Substitutions in an antibody Fv against a Velvet domain-containing protein

The target was the Velvet domain-containing protein of Thermothielavioides terrestris: MAAWTQEEWEMMTEEERNEPIPMFRVRQNMTGPVYRGQWLYPSTIARLEIDPKDAEKARRRLRNNRFIARVQLLTVPDEIDGTDVFLAGDKAARPTLGQHPIPLEDGQPALYLDFEFAHLMVNRTGTFKLRINLFRASSNHQSEKFVAWADGRTFTCWPLVE

The starting Fv, numbered sequentially along each chain (prefixed H: and L:, with target residues unprefixed), was: VH: QVQLVQSGAEVKKPGASVKVSCKASGYTFTRSNLHWVRQAPGQRLEWMGDIQVLFGIIGYNQKFKGRVTITRDTSASTAYMELSSLRSEDTAVYYCARELMNVFASWGQGTLVTVSS VL: DIVMTQSPLSLPVTPGEPASISCRSRQSLDDFDLLSSIAWYLQKPGQSPQLLIYKASNRYSGVPDRFSGSGSGTDFTLKISRVEAEDVGVYYCFQFDDDLNTFGGGTKLEIK

In silico complex, binder last:
Amino acid sequence: MAAWTQEEWEMMTEEERNEPIPMFRVRQNMTGPVYRGQWLYPSTIARLEIDPKDAEKARRRLRNNRFIARVQLLTVPDEIDGTDVFLAGDKAARPTLGQHPIPLEDGQPALYLDFEFAHLMVNRTGTFKLRINLFRASSNHQSEKFVAWADGRTFTCWPLVE
Amino acid sequence: QVQLVQSGAEVKKPGASVKVSCKASGYTFTRSNLHWVRQAPGQRLEWMGDIQVLFGIIGYNQKFKGRVTITRDTSASTAYMELSSLRSEDTAVYYCARELMNVFASWGQGTLVTVSS
Amino acid sequence: DIVMTQSPLSLPVTPGEPASISCRSRQSLDDFDLLSSIAWYLQKPGQSPQLLIYKASNRYSGVPDRFSGSGSGTDFTLKISRVEAEDVGVYYCFQFDDDLNTFGGGTKLEIK
């Protein structure tokens, strides 16, 4: 739920602390049982809500920014990172711009970015979660700044029974 | 309490390489980018590059094209900067700095690298 | 390329008097990404740089209230309302850029 560390919170202005923060969340999780060596289904999708205060400025910023989302596989509850060894597939996603069908209270469009991970597979039995990390990459993609993260649901990955 | 502790001073000859380490503590190492900044005697601070620690994504200042290598070891909470083909103008203090909320909130103590014939 | 220009390069100040340091970028820093990265650092003699001001006008924890930052667009200012002996050192402005992160040239503050 809280996206900020204590250090980050202490550096926020009172205005930033009191405004609605653009939501970064997992809006679609895989369902049903998860088996080692099978593709997770449906796709995991994370969503970034765009600040509603100034949609035109937000659109300009989106065109000039390069968001990329990257997934981790973490054990639950100890959060040991198994990404490199036990998670296979397309571990990075670029955004698709979307618009909610219902506009904001002032009539401006309510915008979002969706980050879809359509091809992920877990190759280790155990109890895990996916952590989706959001970054802003440079125009040449040589550096990335951390923006936010969001966790998907906890799941158990079972041996495949034949 | 956040700390960035760098390796000790080095004296090198022209053409050699140097590798400076930066060990982090007091925060989640993979949550913050680490940056390398150098300062030649009497000169301004100069940004060299950074690493996005979680996934190892590296940005370099083009000025150092092909001579600087930035790496990390997440299990040791340590970042490294290696500068090769050293020249006398590479004599400087080298700093690591932790990015927090788009600024350098914490700095290492600095590592003096002296390149002399 | 964003180039940060600081002035003055050297600033001798009588203790107790105010000081003002300017930083100018060649490109506007009003964009969300650029504005959020503008900061001021002090490097005291023999020390690592330390953060004073972030997001143009916010004092970092532990920074005395005699330090203040202001500005927008291309022009930013650091002010010290009453200079003390411990304020000597070199002041740098800094901004993140899309491809290259840049410090200003520095302003050396000295006591007369």

All structures and changes in binding described here were predicted, not measured.

1. H:Phe55Ser with H:Ile58Thr likely disfavored complex formation, and strongly, compared with the starting design, which remained the incumbent. H:Phe55 in CDR-H2 had lain against Arg70, Val71, Gln72, Asn133 and Phe135 on the target's strands, whereas H:Ile58 only grazed Gln142. The mutant could not be placed confidently, so its contacts were unknown, but serine was probably too small to cover that surface.

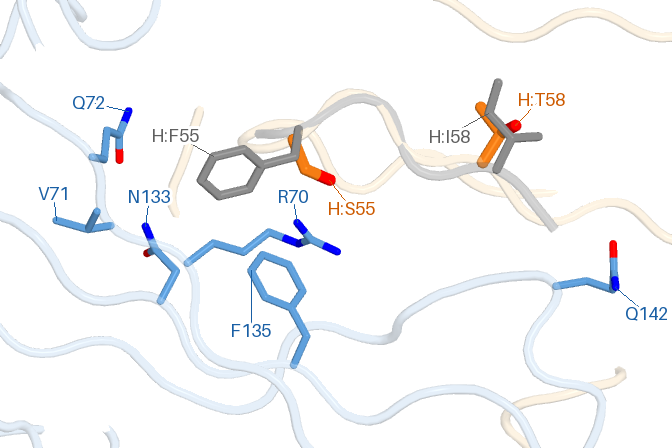
H:Phe55Ser and H:Ile58Thr near Arg70, Phe135 and Gln142, with old side chains gray, new ones orange and target residues blue. These views use one predicted model apiece and draw its polar contacts as dashes; only those that persist from model to model count as bonds in the text.

2. H:Arg98Lys, L:Tyr54Val and L:Asp99Val gave a far looser predicted binder than the incumbent, with no reliable pose. H:Arg98 in CDR-H3 had formed a salt bridge with Glu7, and L:Asp99 in CDR-L3 a hydrogen bond with Ser139. The framework residue L:Tyr54 had rested on Met11 and hydrogen-bonded to its backbone. Lysine kept the charge, but neither valine side chain could hydrogen-bond; any of the three changes may have contributed.

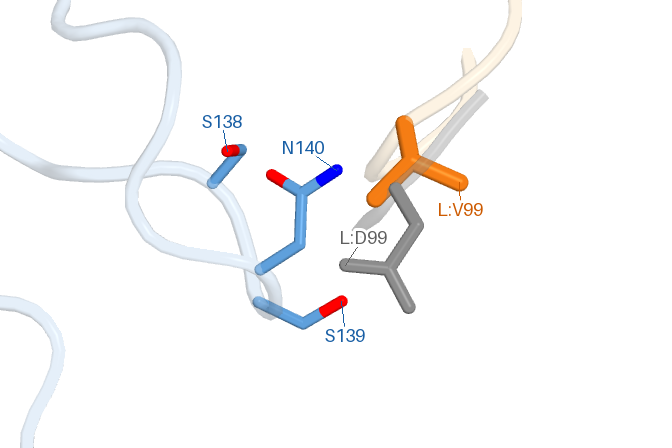
L:Asp99Val beside Ser138, Ser139 and Asn140.

3. According to the prediction, H:Gln52Phe, H:Phe55Val and H:Leu100Ile made the binder much worse at holding the target. H:Gln52 in CDR-H2 had touched Phe135 and hydrogen-bonded to Glu144, while H:Leu100 in CDR-H3 leaned on the helical residues Glu7 and Met11. No dependable complex emerged. Losing the glutamine amide and the ring at H:55 seemed costlier than reshaping a leucine, although the effects were not separated.

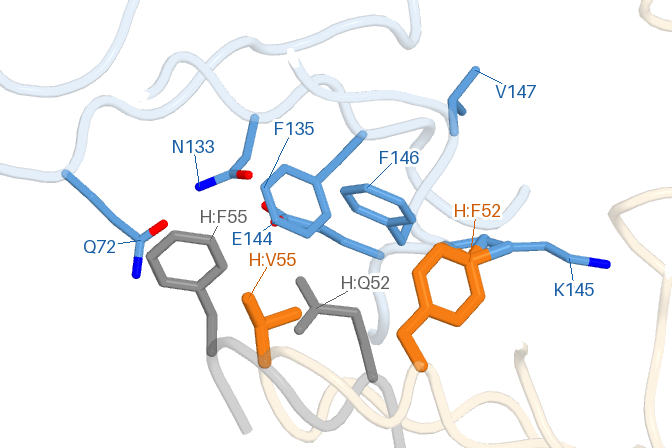
H:Phe55Val and H:Gln52Phe with Gln72, Asn133, Phe135 and Glu144.

4. The binding prediction for H:Gly59Glu, L:Tyr54Trp and L:Asn58Tyr was a large loss. H:Gly59 in CDR-H2 had made a backbone-to-backbone hydrogen bond with Gln142, and L:Asn58 in CDR-L2 had scarcely reached Thr13. The new arrangement was uncertain. A side chain at H:59 may have crowded the target loop, and tryptophan at L:54 may have failed to reproduce the tyrosine's fit and hydrogen bond to Met11.

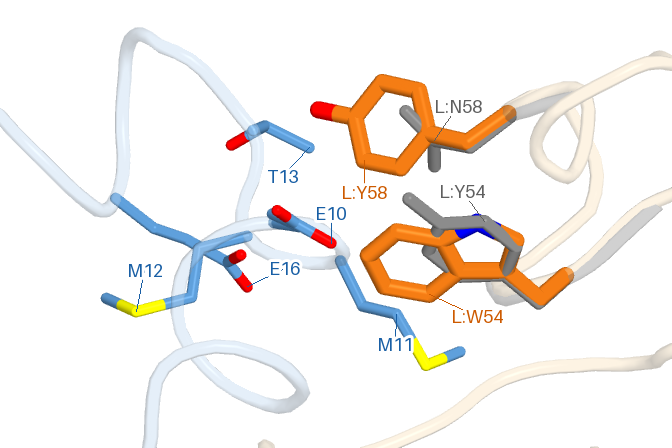
L:Tyr54Trp and L:Asn58Tyr overlaid on the earlier pose, near Met11, Thr13 and Glu16.

5. H:Gly59Asp, L:Asp98Gly and L:Asp99Ile likely weakened the complex severely. In CDR-L3, L:Asp98 had sat against Ser138 and Ser139, and both aspartates had hydrogen-bonded to Ser139. Glycine and isoleucine offered this loop no polar side chain. H:Gly59 had also become acidic again, however, and without a trustworthy pose neither explanation could be preferred.

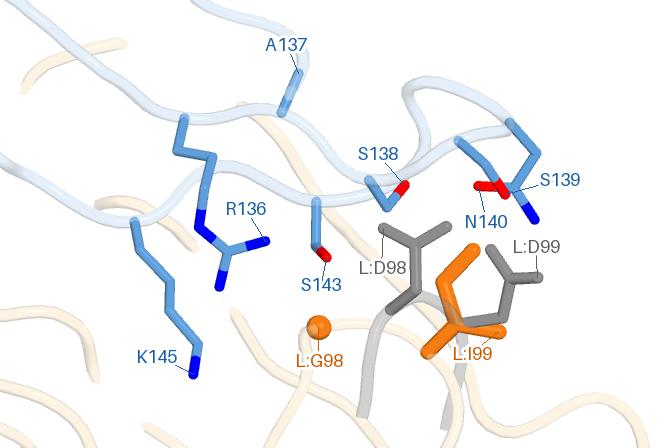
L:Asp98Gly and L:Asp99Ile overlaid on the earlier pose, beside Ser138, Ser139 and Asn140.

6. H:Ile58Thr, H:Asn102Asp and L:Asp33Glu produced a tighter predicted binder, which became the incumbent. In CDR-H3, H:Asn102 had only brushed Lys145, whereas the similarly sized but charged aspartate formed a salt bridge with it. In CDR-L1, the longer L:Glu33 paired with Arg61 instead of Arg136, and H:Thr58 stayed at the fringe of Gln142. Packing of L:Phe32 on Arg61 and of L:Asp98 on Ser139 was lost. The Lys145 bridge was a plausible source of the gain, though it was not tested alone.

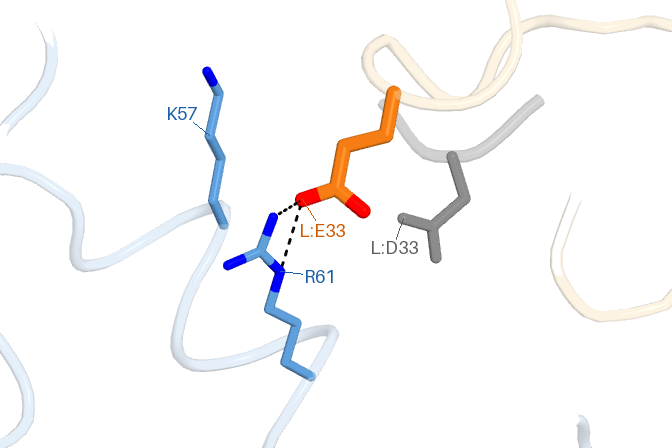
L:Asp33Glu near Lys57 and Arg61, with the old binder superposed on the new pose.

7. H:Ser32Tyr and H:Ile57Val were predicted to make the binder better at holding the target, and both were carried forward. H:Ser32 in CDR-H1 had lacked a steady partner; tyrosine reached far enough to hydrogen-bond to Thr5 and Glu8 and pack against Glu8. The shorter H:Val57 in CDR-H2 kept Glu144 but gave up Arg70. Elsewhere, H:Trp47 met His141 and H:Asp50 hydrogen-bonded to Ser143, while the H:Gly59 bond to Gln142 disappeared. The tyrosine's reach, the altered loop contacts or both could have helped.

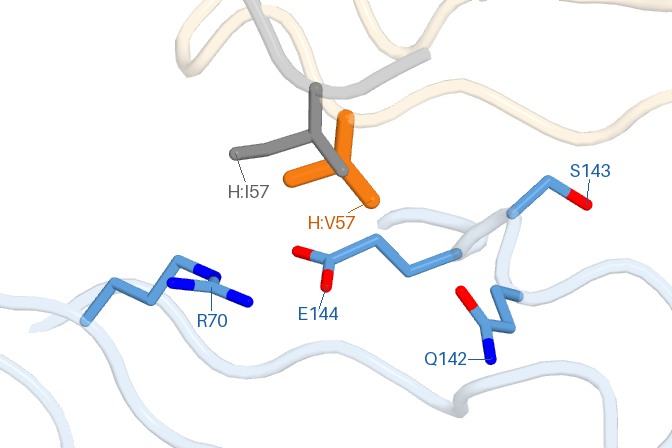
H:Ile57Val with Arg70, Gln142, Ser143 and Glu144.

8. For H:Gln52Asn, H:Val57Thr and H:Met101Arg, the computed result was a large loss of binding against the new incumbent. H:Gln52 had packed against Phe135 and Glu144 and hydrogen-bonded to the latter, which H:Val57 also touched. H:Met101 in CDR-H3 had lain on Glu8 and Met11. The mutant found no convincing pose. Asparagine may have fallen short of Glu144, while the other substitutions put polar groups where nonpolar ones had packed.

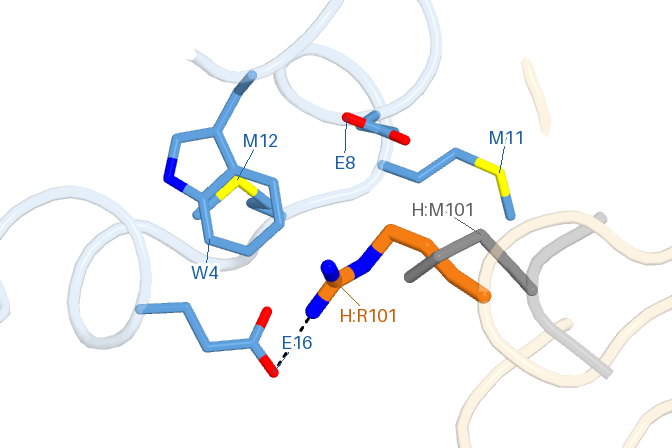
H:Met101Arg near Trp4, Glu8, Met11 and Glu16.

9. H:Gln52Asn with H:Met101Arg likely disfavored complex formation by a wide margin, again leaving the pose unresolved. H:Val57 was intact this time, so threonine there was not needed for the loss. That left the shortened amide facing Phe135 and Glu144, the arginine facing Glu8 and Met11, or their combination.

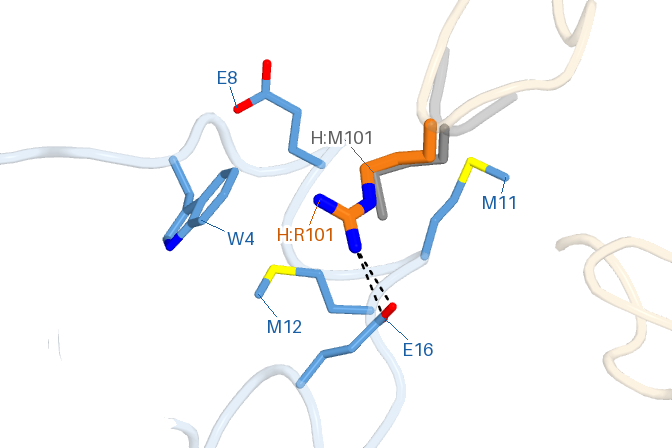
H:Met101Arg with Glu8, Met11, Met12 and Glu16.

10. With H:Arg31His and H:Thr58Ala, the modelled binder was far looser than the incumbent and could not be positioned reliably. H:Arg31 in CDR-H1 had bridged to Glu8, packed against Thr5 and hydrogen-bonded to the Ala3 backbone. H:Thr58 had merely skimmed His141, Gln142 and Ser143. Histidine, shorter than arginine and mostly neutral, was the likelier cause, though the alanine could not be excluded.

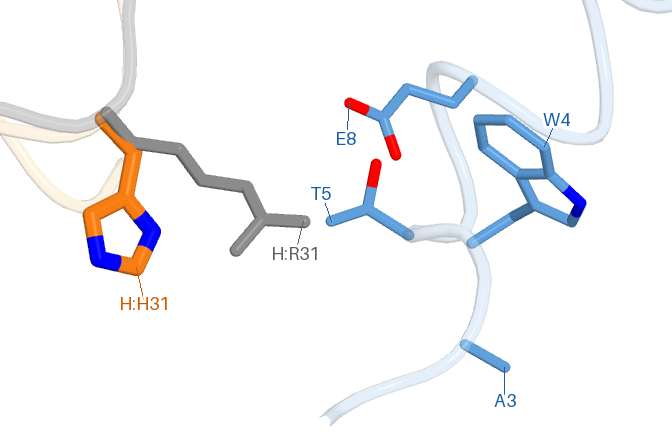
H:Arg31His beside Ala3, Trp4, Thr5 and Glu8.

11. By the prediction, H:Met101Arg and L:Phe32Asp left the binder about as good at holding the target, and the incumbent stayed. H:Arg101 preserved the packing on Glu8 and Met11, added Met12 and formed a salt bridge with Glu16. Neither residue at L:32 made steady contact. The H:Gly59 bond to Gln142 returned, but H:Trp47 lost His141 and H:Asp50 lost its bond to Ser143, perhaps offsetting the additions. That arginine was tolerated here pointed toward H:Gln52Asn as the trouble in mutants 8 and 9.

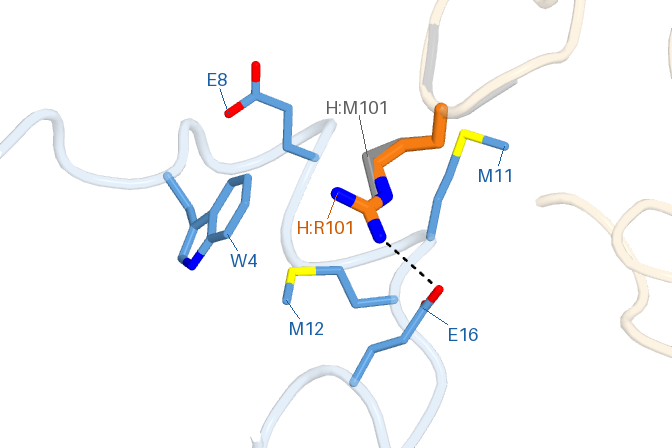
H:Met101Arg among Trp4, Glu8, Met11, Met12 and Glu16.

12. The predicted effect of H:Phe55Ser, H:Met101Arg and L:Phe32Asp was a large loss of binding, with no credible pose. This mutant differed from the previous one only by H:Phe55Ser, which isolated that substitution as damaging in this background. The incumbent's ring had covered Arg70, Gln72, Asn133 and Phe135, and a small hydroxyl side chain presumably could not replace such broad packing.

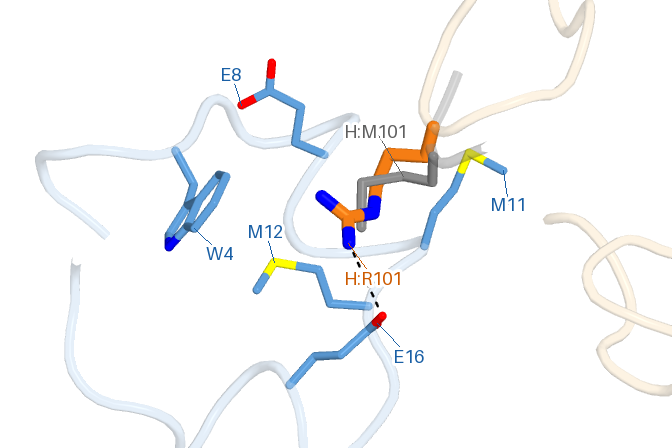
H:Met101Arg shown with Trp4, Glu8, Met11 and Met12.

13. H:Phe55Leu with H:Leu100Arg likely made complex formation much less favorable. No new contacts could be assigned with confidence. Leucine kept H:55 hydrophobic but lacked the flat face that had met the strands. Arginine at H:100 might have been expected to suit Glu7, yet may have been too long or polar for the leucine's place against Glu7 and Met11. Either change could have been responsible.

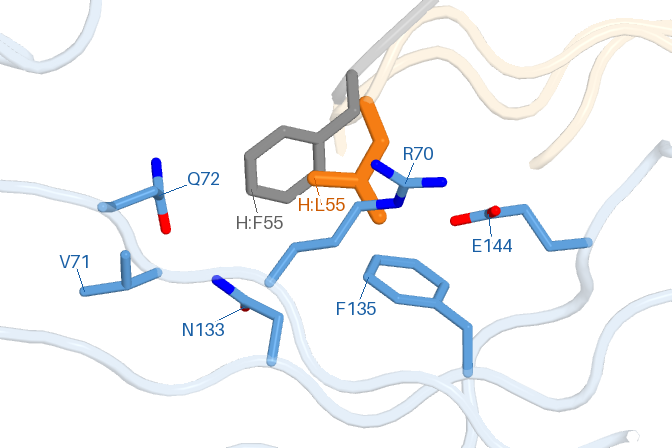
H:Phe55Leu overlaid on the earlier pose, against Arg70, Gln72, Asn133 and Phe135.

14. H:Glu99His, L:Glu33Ile and L:Asp99Asn yielded a looser predicted binder than the incumbent. H:Glu99 in CDR-H3 had formed a salt bridge with Lys145, which histidine hardly touched. L:Asp99 had by then bridged to Arg66 and engaged Ser139, Asn140 and His141; asparagine kept only hydrogen bonding to Ser139. L:Glu33 had been just grazing Lys57, and isoleucine found no steady partner. L:Asp98 gained a backbone hydrogen bond to Ser139, while H:Trp47 lost His141. Removing the charges opposite Lys145 and Arg66 seemed the simplest explanation.

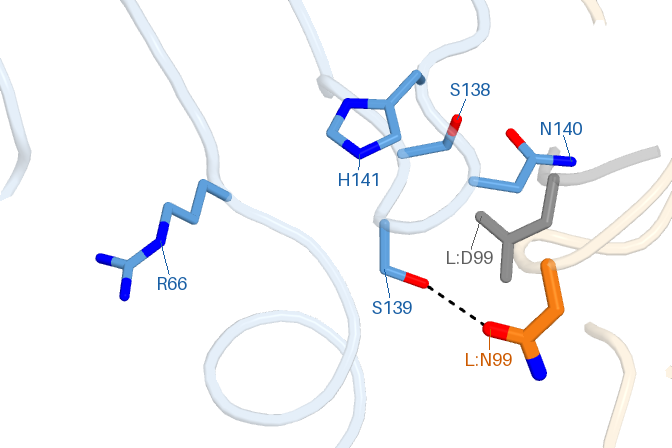
L:Asp99Asn near Arg66, Ser139, Asn140 and His141.

15. H:Arg31His and H:Phe55Thr were computed to leave the binder much worse at holding the target, without a well-defined pose. The pair removed both the arginine that had engaged Ala3, Thr5 and Glu8 and the ring that had covered the strands. Small, branched threonine was probably no better a stand-in for that ring than serine, although its share of the loss was unknown.

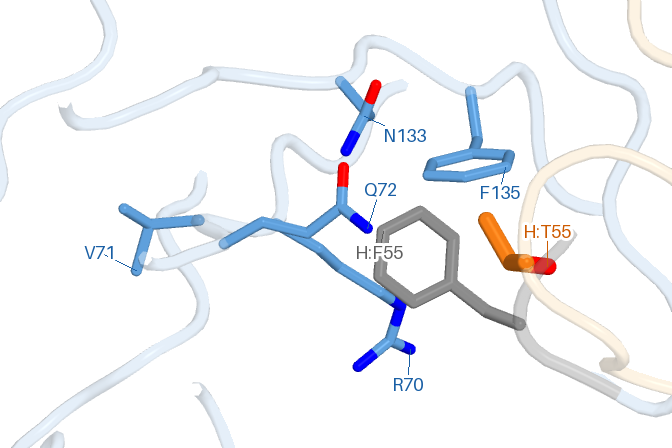
H:Phe55Thr facing Arg70, Val71, Gln72, Asn133 and Phe135.

16. The binding prediction for L:Phe96Tyr and L:Asp97Phe was a gain, and this mutant became the incumbent. In CDR-L3, L:Phe96 had lightly touched Lys145 and L:Asp97 had held no steady contact; neither replacement engaged the target steadily. Nearby, L:Asp99 gained a salt bridge with Lys145 while losing a hydrogen bond to Ser139 and its packing on Asn140. The loop may have been repositioned, but direct contacts did not explain the improvement.

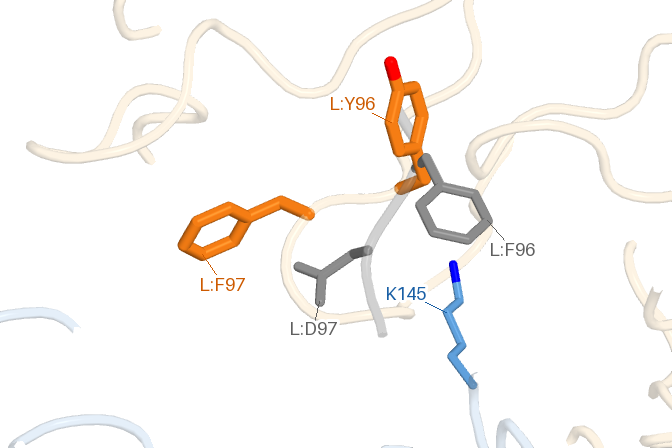
L:Phe96Tyr and L:Asp97Phe with Lys145.

17. H:Arg31Met with H:Leu100Gly likely disfavored complex formation heavily, and neither was kept. Methionine retained much of the arginine's length but could not supply its salt bridge to Glu8 or hydrogen bond to Ala3. Glycine removed the side chain that had rested on Glu7, Glu8 and Met11. No secure pose was found, but both changes plausibly loosened the hold on the target's N-terminal region.

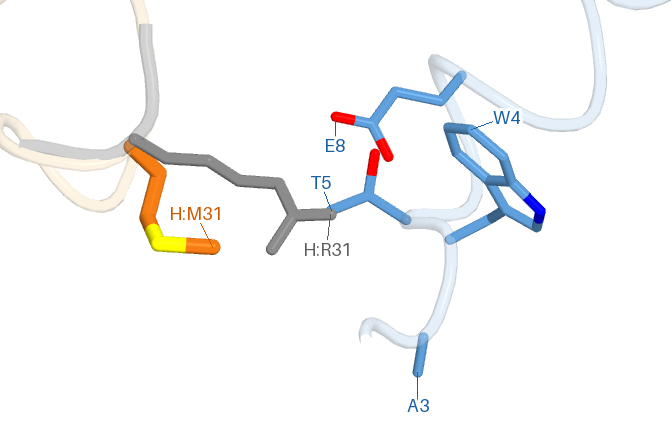
H:Arg31Met overlaid on the earlier pose, near Ala3, Thr5 and Glu8.

The best design overall was mutant 16: VH: QVQLVQSGAEVKKPGASVKVSCKASGYTFTRYNLHWVRQAPGQRLEWMGDIQVLFGVTGYNQKFKGRVTITRDTSASTAYMELSSLRSEDTAVYYCARELMDVFASWGQGTLVTVSS VL: DIVMTQSPLSLPVTPGEPASISCRSRQSLDDFELLSSIAWYLQKPGQSPQLLIYKASNRYSGVPDRFSGSGSGTDFTLKISRVEAEDVGVYYCFQYFDDLNTFGGGTKLEIK

It carried H:Ser32Tyr, H:Ile57Val, H:Ile58Thr, H:Asn102Asp, L:Asp33Glu, L:Phe96Tyr and L:Asp97Phe. It was predicted to bind far better than the start, with moderate confidence in the modelled interface.

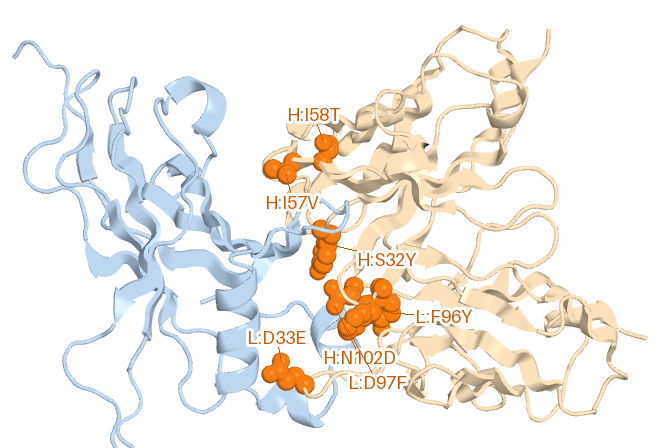
The whole final complex, with the target pale blue, the binder pale orange and side chains that differ from the start as orange spheres.

On the target's strands, the predictions favored an aromatic ring at H:55 over the patch around Gln72 and Phe135, with glutamine at H:52 reaching Glu144. At the N-terminal region, they favored arginines at H:31 and H:98 opposite Glu8 and Glu7, tyrosine at H:32 reaching Thr5 and Glu8, and packing around Met11 from H:Leu100, H:Met101 and L:Tyr54. Arginine could serve at H:101 in one combination, without a net gain.

Opposite the target's basic residues, the predictions favored acids. In the final model, H:Glu99, H:Asp102 and L:Asp99 converged on Lys145, L:Asp99 also paired with Arg136, L:Asp98 with Arg66, and L:Glu33 with Arg60. Tyrosine at L:96 with phenylalanine at L:97 seemed to help indirectly.

The predictions argued most clearly against giving up the ring at H:55. They also disfavored mutants that replaced H:Arg31, H:Gln52, H:Leu100 or L:Tyr54, put an acid at H:59, or removed the acids at H:99, L:98 and L:99, although those warnings rested on substitutions made in combination.